Design review: a minibinder for a Desulfovibrionaceae amino acid-binding protein

The starting design is a 76-residue helical minibinder that lays its first two helices against an amino acid-binding protein from Desulfovibrionaceae, possibly a single domain of it. All structures and outcomes here come from prediction, and none from measurement.

Target sequence: MFEKSVTKKMQDIVLGGRVPAKQVCREIKKPYSTLLRELNPFDNHAKLGAETMFEIVKATHNVSILEFMARELGYTLMPMERDNPVGRPKGRKTTERVRRQAATM

Starting design: SLSEEDKEEIKGILYIIKQYFRAAAENGSIEVVKEAYEELLELIDRRVKARGLEEFAEFLKEIAKKEAEEAIEALQ

Structure prediction before any mutation:
């Protein structure tokens, strides 16, 4: 049963989270009853797949399972700055302008 | 009175209780049924506290207790 701690956390995320469980099922294209069996830590026949777990994280916008897994391994999770539209590299634009201005000198 | 969201939370917990004992009974072990029961007591407390539904904790735990007793009797 110790292998089921991820499953228990995912059950809390899906059934106790802000996004309704049936909406999660629609987004990941998995029947509600099937997902509930996969989230049941006592069900020996239905297992939650890694790809299904990732799709749930995306559908719920809830990364707490990743935080849980990282903490169990001695790590912390930090958000990335993947796209910085507000802080778009002004230095890169400024650098580009400076190079162009210098070229006209 | 209960909001629709609170009703859905209670229904979800009741469904989890039934599924835990269905799965535990498939294992055919009284020890697994007892483990499922202990997990449900903790789950019930956690879920009702998260939603401010603590007044339903005893009701839900009594249902879990009855389901566990029935499952154990069926296995004996």
């Amino acid at each position: 049963m110790f292998e089921k701690s991820v499953t228990k956390k995912m059950q809390d995320i899906v059934l106790g989270g802000r996004v309704p469980a049936k909406q999660v099922c629609r987004e990941i294209k998995k029947p509600y009853s099937t997902l509930l069996r996969e989230l049941n830590p006592f069900d020996n026949h239905a297992k939650l797949g890694a790809e299904t777990m990732f799709e749930i994280v995306k559908a719920t916008h809830n990364v707490s399972i990743l935080e849980f897994m990282a903490r169990e391994l001695g790590y912390t999770l930090m958000p990335m700055e993947r796209d910085n539209p507000v802080g778009r590299p002004k230095g890169r634009k400024t650098t580009e302008r400076v190079r162009r201005q210098a070229a006209t000198m | 009175s209960l909001s629709e969201e609170d009703k859905e939370e209670i229904k979800g917990i009741l469904y989890i209780i039934k599924q835990y004992f269905r799965a535990a009974a498939e294992n055919g072990s009284i020890e697994v049924v007892k483990e499922a029961y202990e997990e449900l007591l903790e789950l019930i407390d956690r879920r009702v506290k998260a939603r401010g539904l603590e007044e339903f904790a005893e009701f839900l735990k009594e249902i879990a207790k009855k389901e566990a007793e029935e499952a154990i009797e069926a296995l004996q």

The binder's first helix runs past target Leu15 and Leu36 to the target loop from Asn40 to Asn44. Both helices pack around Phe42 of that loop, and the second also forms salt bridges with target Lys8 and Asp12. Each variant is made from and compared with the parent, the best design so far. Substituted residues are always the binder's.

1. Methionine goes in place of Ala23, phenylalanine in place of Val32 and lysine in place of Arg47. Ala23 and Val32 pack on target Phe42, Ala23 also on Asp43, and Arg47 lies against target Leu15, hydrogen-bonding to its backbone. The variant is predicted to bind worse and is dropped. No reliable pose emerges. Crowding around Phe42 is plausible, but the substitutions cannot be judged separately.

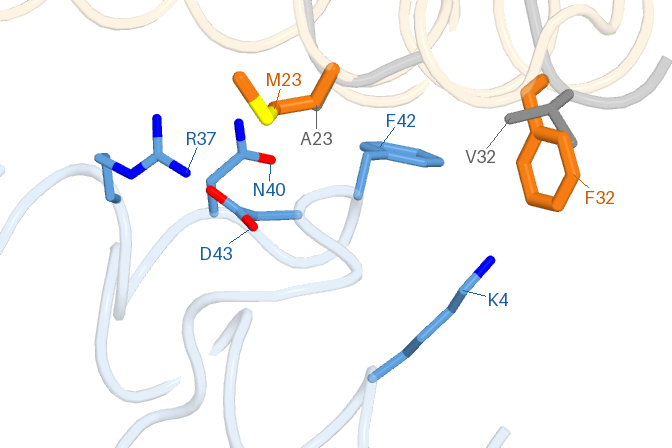
Methionine for Ala23 and phenylalanine for Val32 near target Phe42 and Asp43, with old side chains gray, new ones orange and target residues blue. Only one of the repeated predictions is pictured each time, with dashes for its possible hydrogen bonds; the discussion ignores those that don't recur across predictions.

2. Histidine takes the place of Asn27, which hydrogen-bonds to target Asn44. This is predicted to be helpful, and the variant becomes the parent. His27 keeps that bond and adds one to the backbone of target Phe42, probably securing the first helix to the loop.

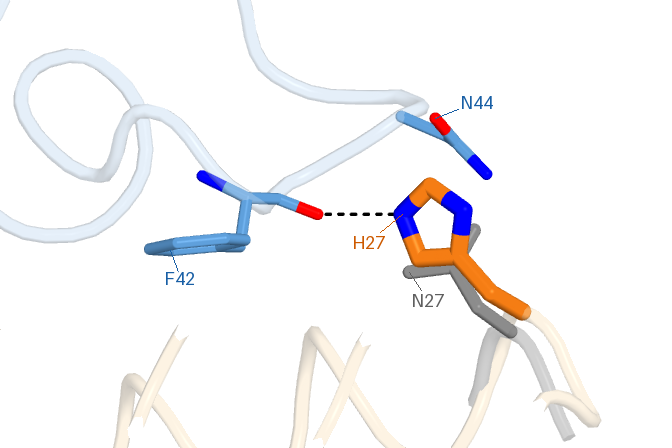
Histidine for Asn27, beside target Phe42 and Asn44.

3. Isoleucine in place of Arg46 alters the residue that forms the salt bridge with target Asp12. The substitution is predicted to be harmful and is not kept. Ile46 only grazes target Asp12 and Gly16. Binder Tyr20 gains packing on target Gln11, apparently too little to make up for the lost charge pair.

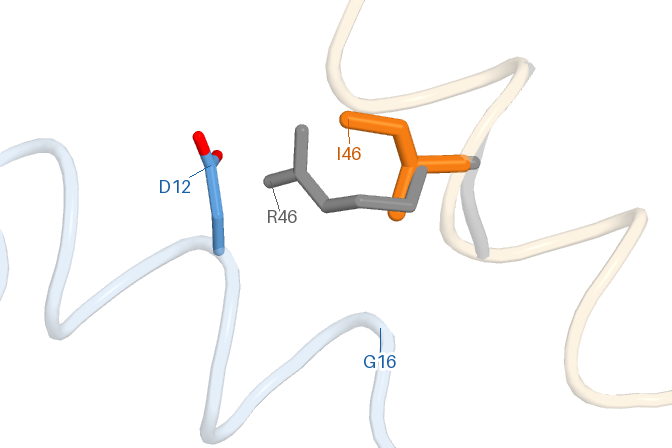
Isoleucine for Arg46 near target Asp12 and Gly16, with the old binder laid onto the new pose.

4. Leucine goes in place of Ala50, which has no consistent contact with the target. The change is predicted to be harmless but no improvement, so the parent stays. Leu50 reaches target Gly16, which has no side chain and probably offers little surface to bury.

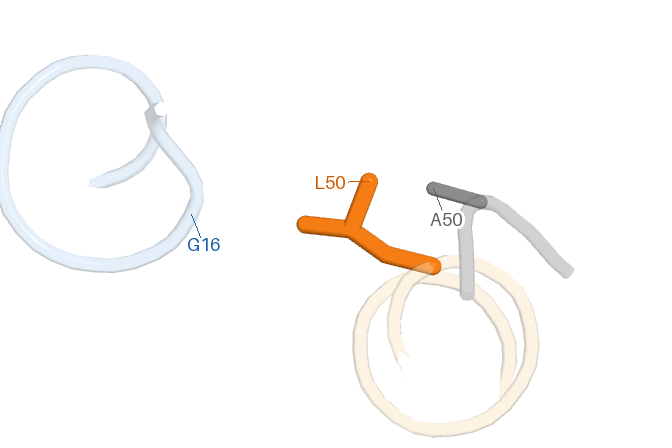
Leucine for Ala50, next to target Gly16.

5. Glutamate takes the place of Gln19, which makes a backbone hydrogen bond with target Asn40. The variant is predicted to bind better and is the new parent. Glu19 makes the same bond, so the contacts do not explain the gain, though a negative charge may suit nearby target Arg37.

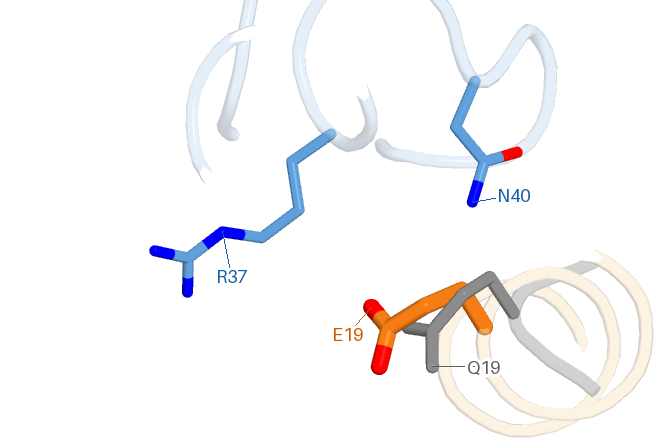
Glutamate for Gln19, with target Arg37 and Asn40.

6. Isoleucine is tried in place of Arg46 on this newer parent, where the arginine both packs and pairs with target Asp12. It is predicted to be harmful again, and Arg46 stays. Ile46 makes only glancing contact with target Asp12 and Gly16, reinforcing the inference that reach and positive charge matter here.

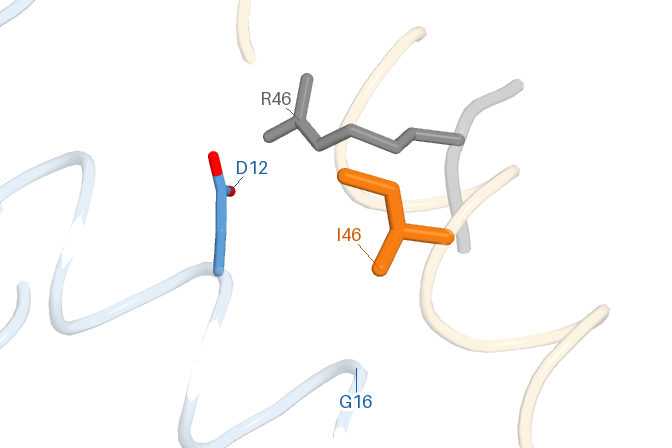
Isoleucine for Arg46, facing target Asp12 and Gly16.

7. This variant has isoleucine in place of Tyr15, which packs on target Leu36, and histidine in place of Glu19, which has the backbone bond to target Asn40. It is predicted to bind far worse and is set aside. Ile15 hardly reaches Leu36, while His19 packs there and keeps the Asn40 bond. Binder Glu35 loses a contact with target Met1. Losing the aromatic ring, the negative charge or both could be responsible.

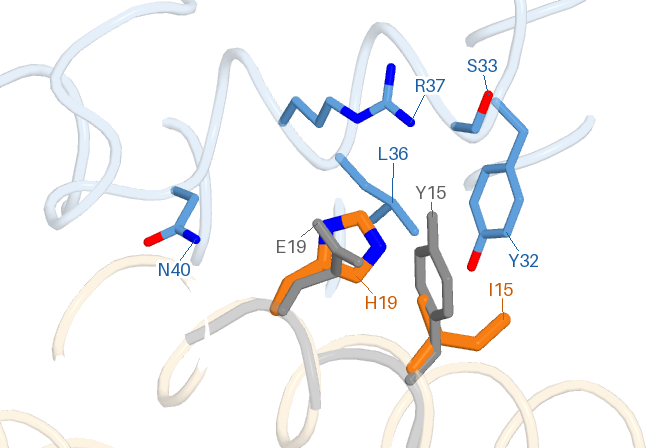
Isoleucine for Tyr15 and histidine for Glu19, near target Leu36, Arg37 and Asn40.

8. Phenylalanine goes in place of Tyr15, leucine in place of Ile16 and methionine in place of Arg47. Tyr15 rests on target Leu36 and the other two on target Leu15, whose backbone also bonds to Arg47. Together they are predicted to be helpful, and all three carry forward. Phe15 covers target Ser33 and Leu36, Leu16 spans both target leucines, and Met47 packs on Leu15 without the hydrogen bond. Binder Glu19 now packs and forms a salt bridge with target Arg37, and binder Leu43 meets target Gln11. A closer nonpolar fit seems likely, though no single substitution can take the credit.

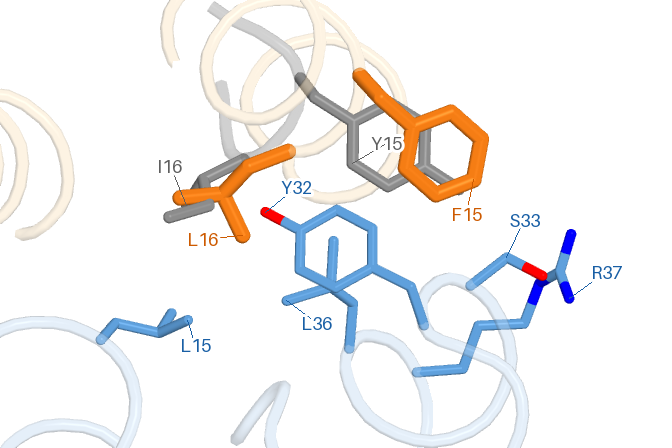
Phenylalanine for Tyr15 and leucine for Ile16, against target Leu15, Ser33 and Leu36.

9. Isoleucine returns in place of Leu16, which touches target Leu15 and Leu36, and tyrosine goes in place of Glu39, which pairs with target Lys8 and packs on Phe42. The variant is predicted to bind far worse, leaving the parent unchanged. Ile16 touches the same leucines. Tyr39 packs on target Lys8, Gln11, Pro41 and Phe42 and hydrogen-bonds to Gln11, but cannot make the salt bridge. Binder Glu8 also loses its salt bridge to target Lys22, and Glu19 its packing on target Arg37. The lost charge pairs may outweigh the added packing, although Ile16 could contribute.

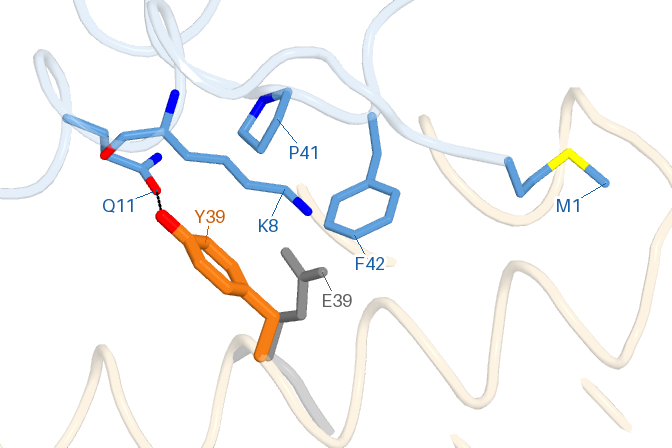
Tyrosine for Glu39, among target Lys8, Gln11, Pro41 and Phe42.

10. The substitutions are glutamine in place of Ala24, serine in place of Glu35 and lysine in place of Arg51. Ala24 brushes target Phe42, Glu35 packs on it, and Arg51 skims the target from Val14 to Ala21. The set is predicted to be very harmful and is discarded. Gln24 and Ser35 both pack on Phe42, Gln24 bonds to its backbone, and Lys51 bonds to that of target Gly17. The first helix gains contacts with target Tyr32, but binder Tyr20 loses its bond to target Gln11, Ala23 leaves Phe42, and the backbone bond to target Asn40 passes from Glu19 to Tyr20. This suggests a displaced helix, with no one cause isolated.

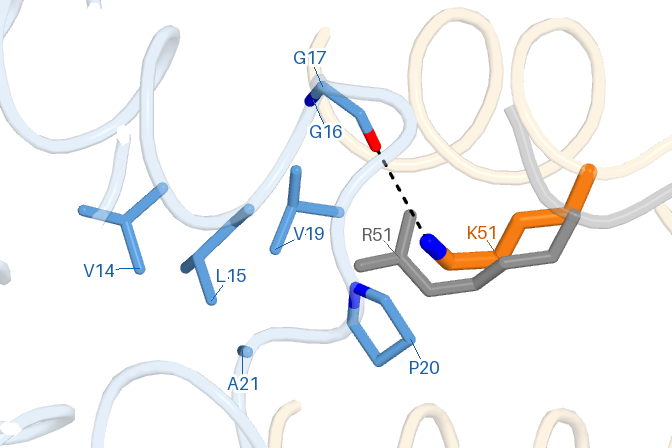
Lysine for Arg51, near target Leu15, Gly17 and Ala21.

11. Alanine goes in place of Glu8, the salt-bridge partner of target Lys22, and aspartate in place of Glu35, which lies on target Phe42. Predicted binding is about the same, and neither is adopted. Asp35 still packs on Phe42, while Ala8 scarcely reaches Lys22, so that salt bridge appears dispensable.

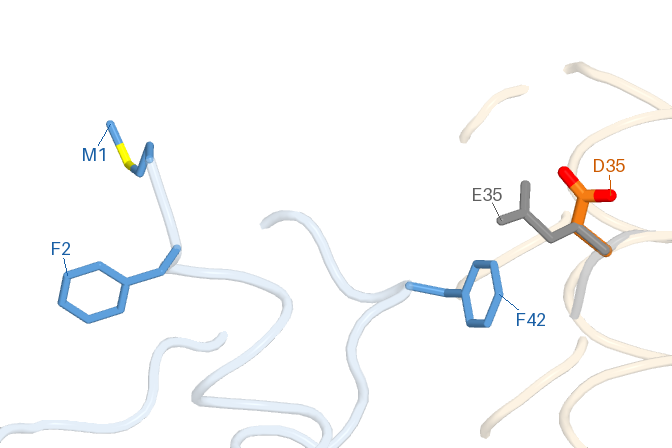
Aspartate for Glu35, with target Met1, Phe2 and Phe42.

12. Phenylalanine takes the place of Arg51, which lightly touches the target around its Gly17 loop. The variant is predicted to bind far worse and is not retained. Phe51 packs on target Ala21, Lys22 and Tyr32, but binder Ala50 leaves target Gly16, Glu19 loses its packing on target Arg37, and Arg46 comes close to the like charge of target Lys8. Accommodating the ring seems to shift the binder.

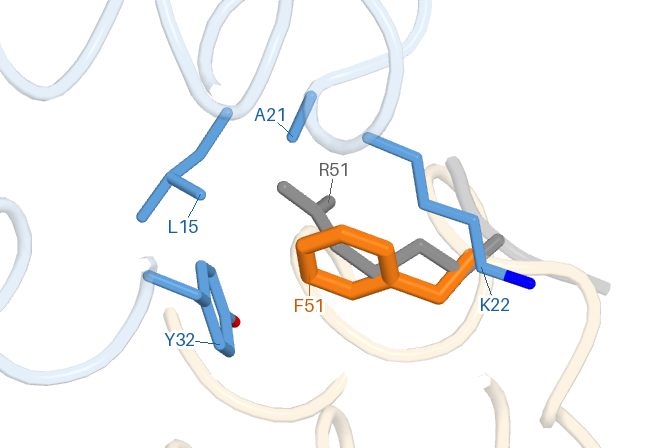
Phenylalanine for Arg51 near target Ala21, Lys22 and Tyr32, with the old binder laid onto the new pose.

13. Arginine in place of Glu8 reverses the charge that pairs with target Lys22. This is predicted to be harmful, and Glu8 remains. Arg8 sits close to the positive lysine, and binder Glu39 gains packing on target Lys8. Since alanine was tolerated in variant 11, repulsion is a likelier cause than the missing salt bridge.

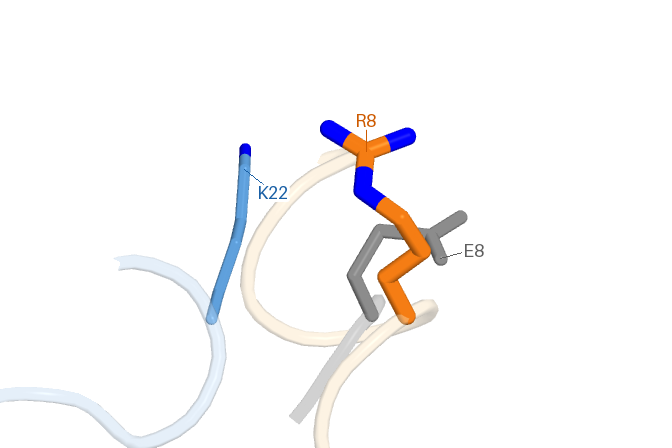
Arginine for Glu8, opposite target Lys22.

14. Aspartate goes in place of Leu16, which packs on target Leu15 and Leu36, and phenylalanine in place of Ala50, which now rests on target Gly16. The pair is predicted to be very harmful and goes no further. Asp16 keeps only Leu36, Phe50 spreads over target Gly16, Gly17 and Arg18, and binder Glu19 loses its packing on target Arg37. A charge in the leucine patch is the natural suspect, but the ring's effect is not tested alone.

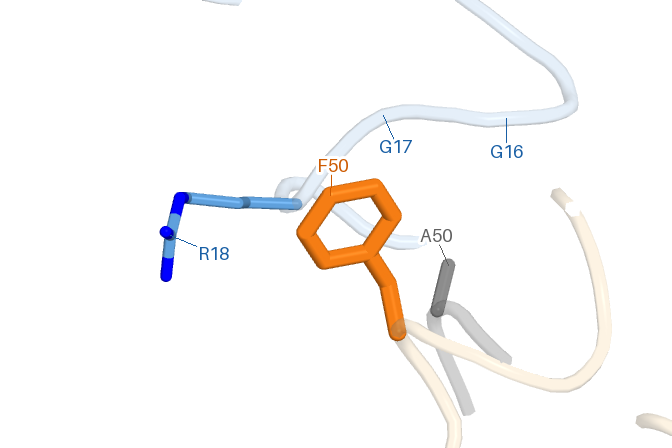
Phenylalanine for Ala50, over target Gly16, Gly17 and Arg18.

15. Glutamate takes the place of Met47, which packs on target Leu15. The variant is predicted to bind far worse, so methionine stays. Glu47 still touches Leu15, but binder Leu43 loses target Gln11 and Leu15, Ala50 loses target Gly16, and Arg46 nears target Lys8. A carboxylate is costly to bury against leucine and probably loosens the second helix.

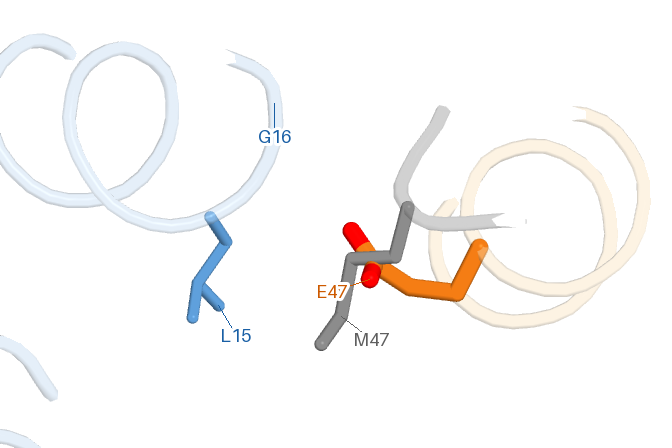
Glutamate for Met47, beside target Leu15 and Gly16.

16. Arginine goes in place of Ala24, which only just touches target Phe42. It is predicted to be very harmful and is left out. The complex has no dependable pose, so there are no contacts to explain this. Limited room beside Phe42 would fit both this result and the glutamine in variant 10.

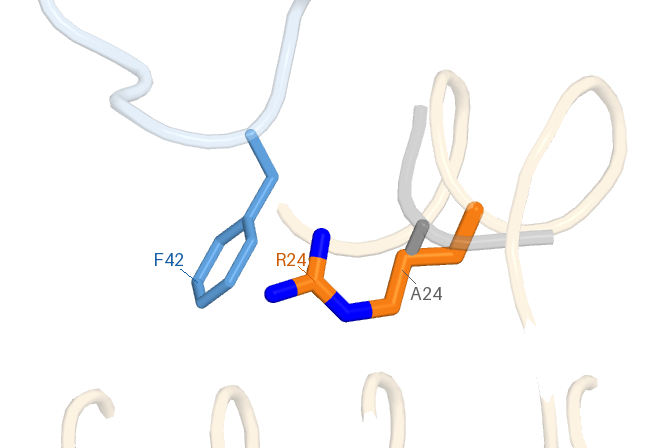
Arginine for Ala24, near target Phe42.

17. Aspartate goes in place of both Glu39, which pairs with target Lys8 and packs on Phe42, and Glu58, which makes no regular target contact from the third helix. The variant is predicted to bind better and becomes the parent. Asp39 keeps both interactions and adds packing on Lys8, Asp58 stays off the interface, and binder Glu19 loses its backbone bond to target Asn40. The shorter acid may fit Lys8 more snugly, but an indirect effect of Asp58 cannot be excluded.

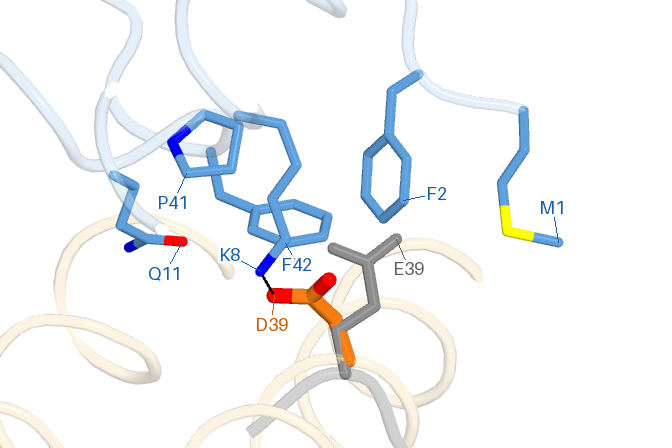
Aspartate for Glu39, with target Lys8, Gln11 and Phe42.

Variant 17 is the best design overall, with a confidently modelled interface, and is predicted to bind far better than the start. It carries Phe15, Leu16, Glu19, His27, Asp39, Met47 and Asp58 as its substitutions.

Final design: SLSEEDKEEIKGILFLIKEYFRAAAEHGSIEVVKEAYEDLLELIDRMVKARGLEEFADFLKEIAKKEAEEAIEALQ

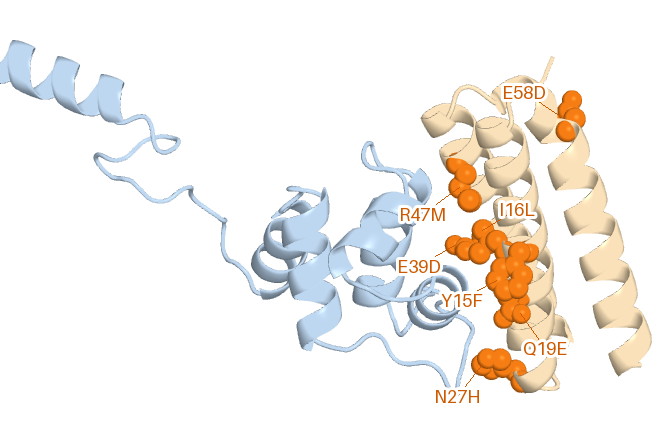
The final complex, with the target pale blue, the binder pale orange and side chains that differ from the start as orange spheres.

The predictions favor nonpolar cover for target Leu15 and Leu36, supplied by binder Phe15, Leu16, Leu43 and Met47. Around target Phe42 they favor keeping small alanines at binder positions 23, 24 and 36, with His27 bonding to the loop backbone and Tyr20 packing there while it bonds to target Gln11. They also favor matched charges: binder acids at 19 and 39 for target Arg37 and Lys8, and Arg46 for target Asp12. Binder Arg22 pairs with target Asp43 throughout, though it is never varied.

The predictions argue against acids in the leucine patch, a positive charge facing target Lys22, a long side chain at binder position 24 and an aromatic ring in place of binder Arg51, which in the final model bonds to the backbone of target Gly17. Added packing appears to be a poor trade when it disturbs the contacts already holding the two helices.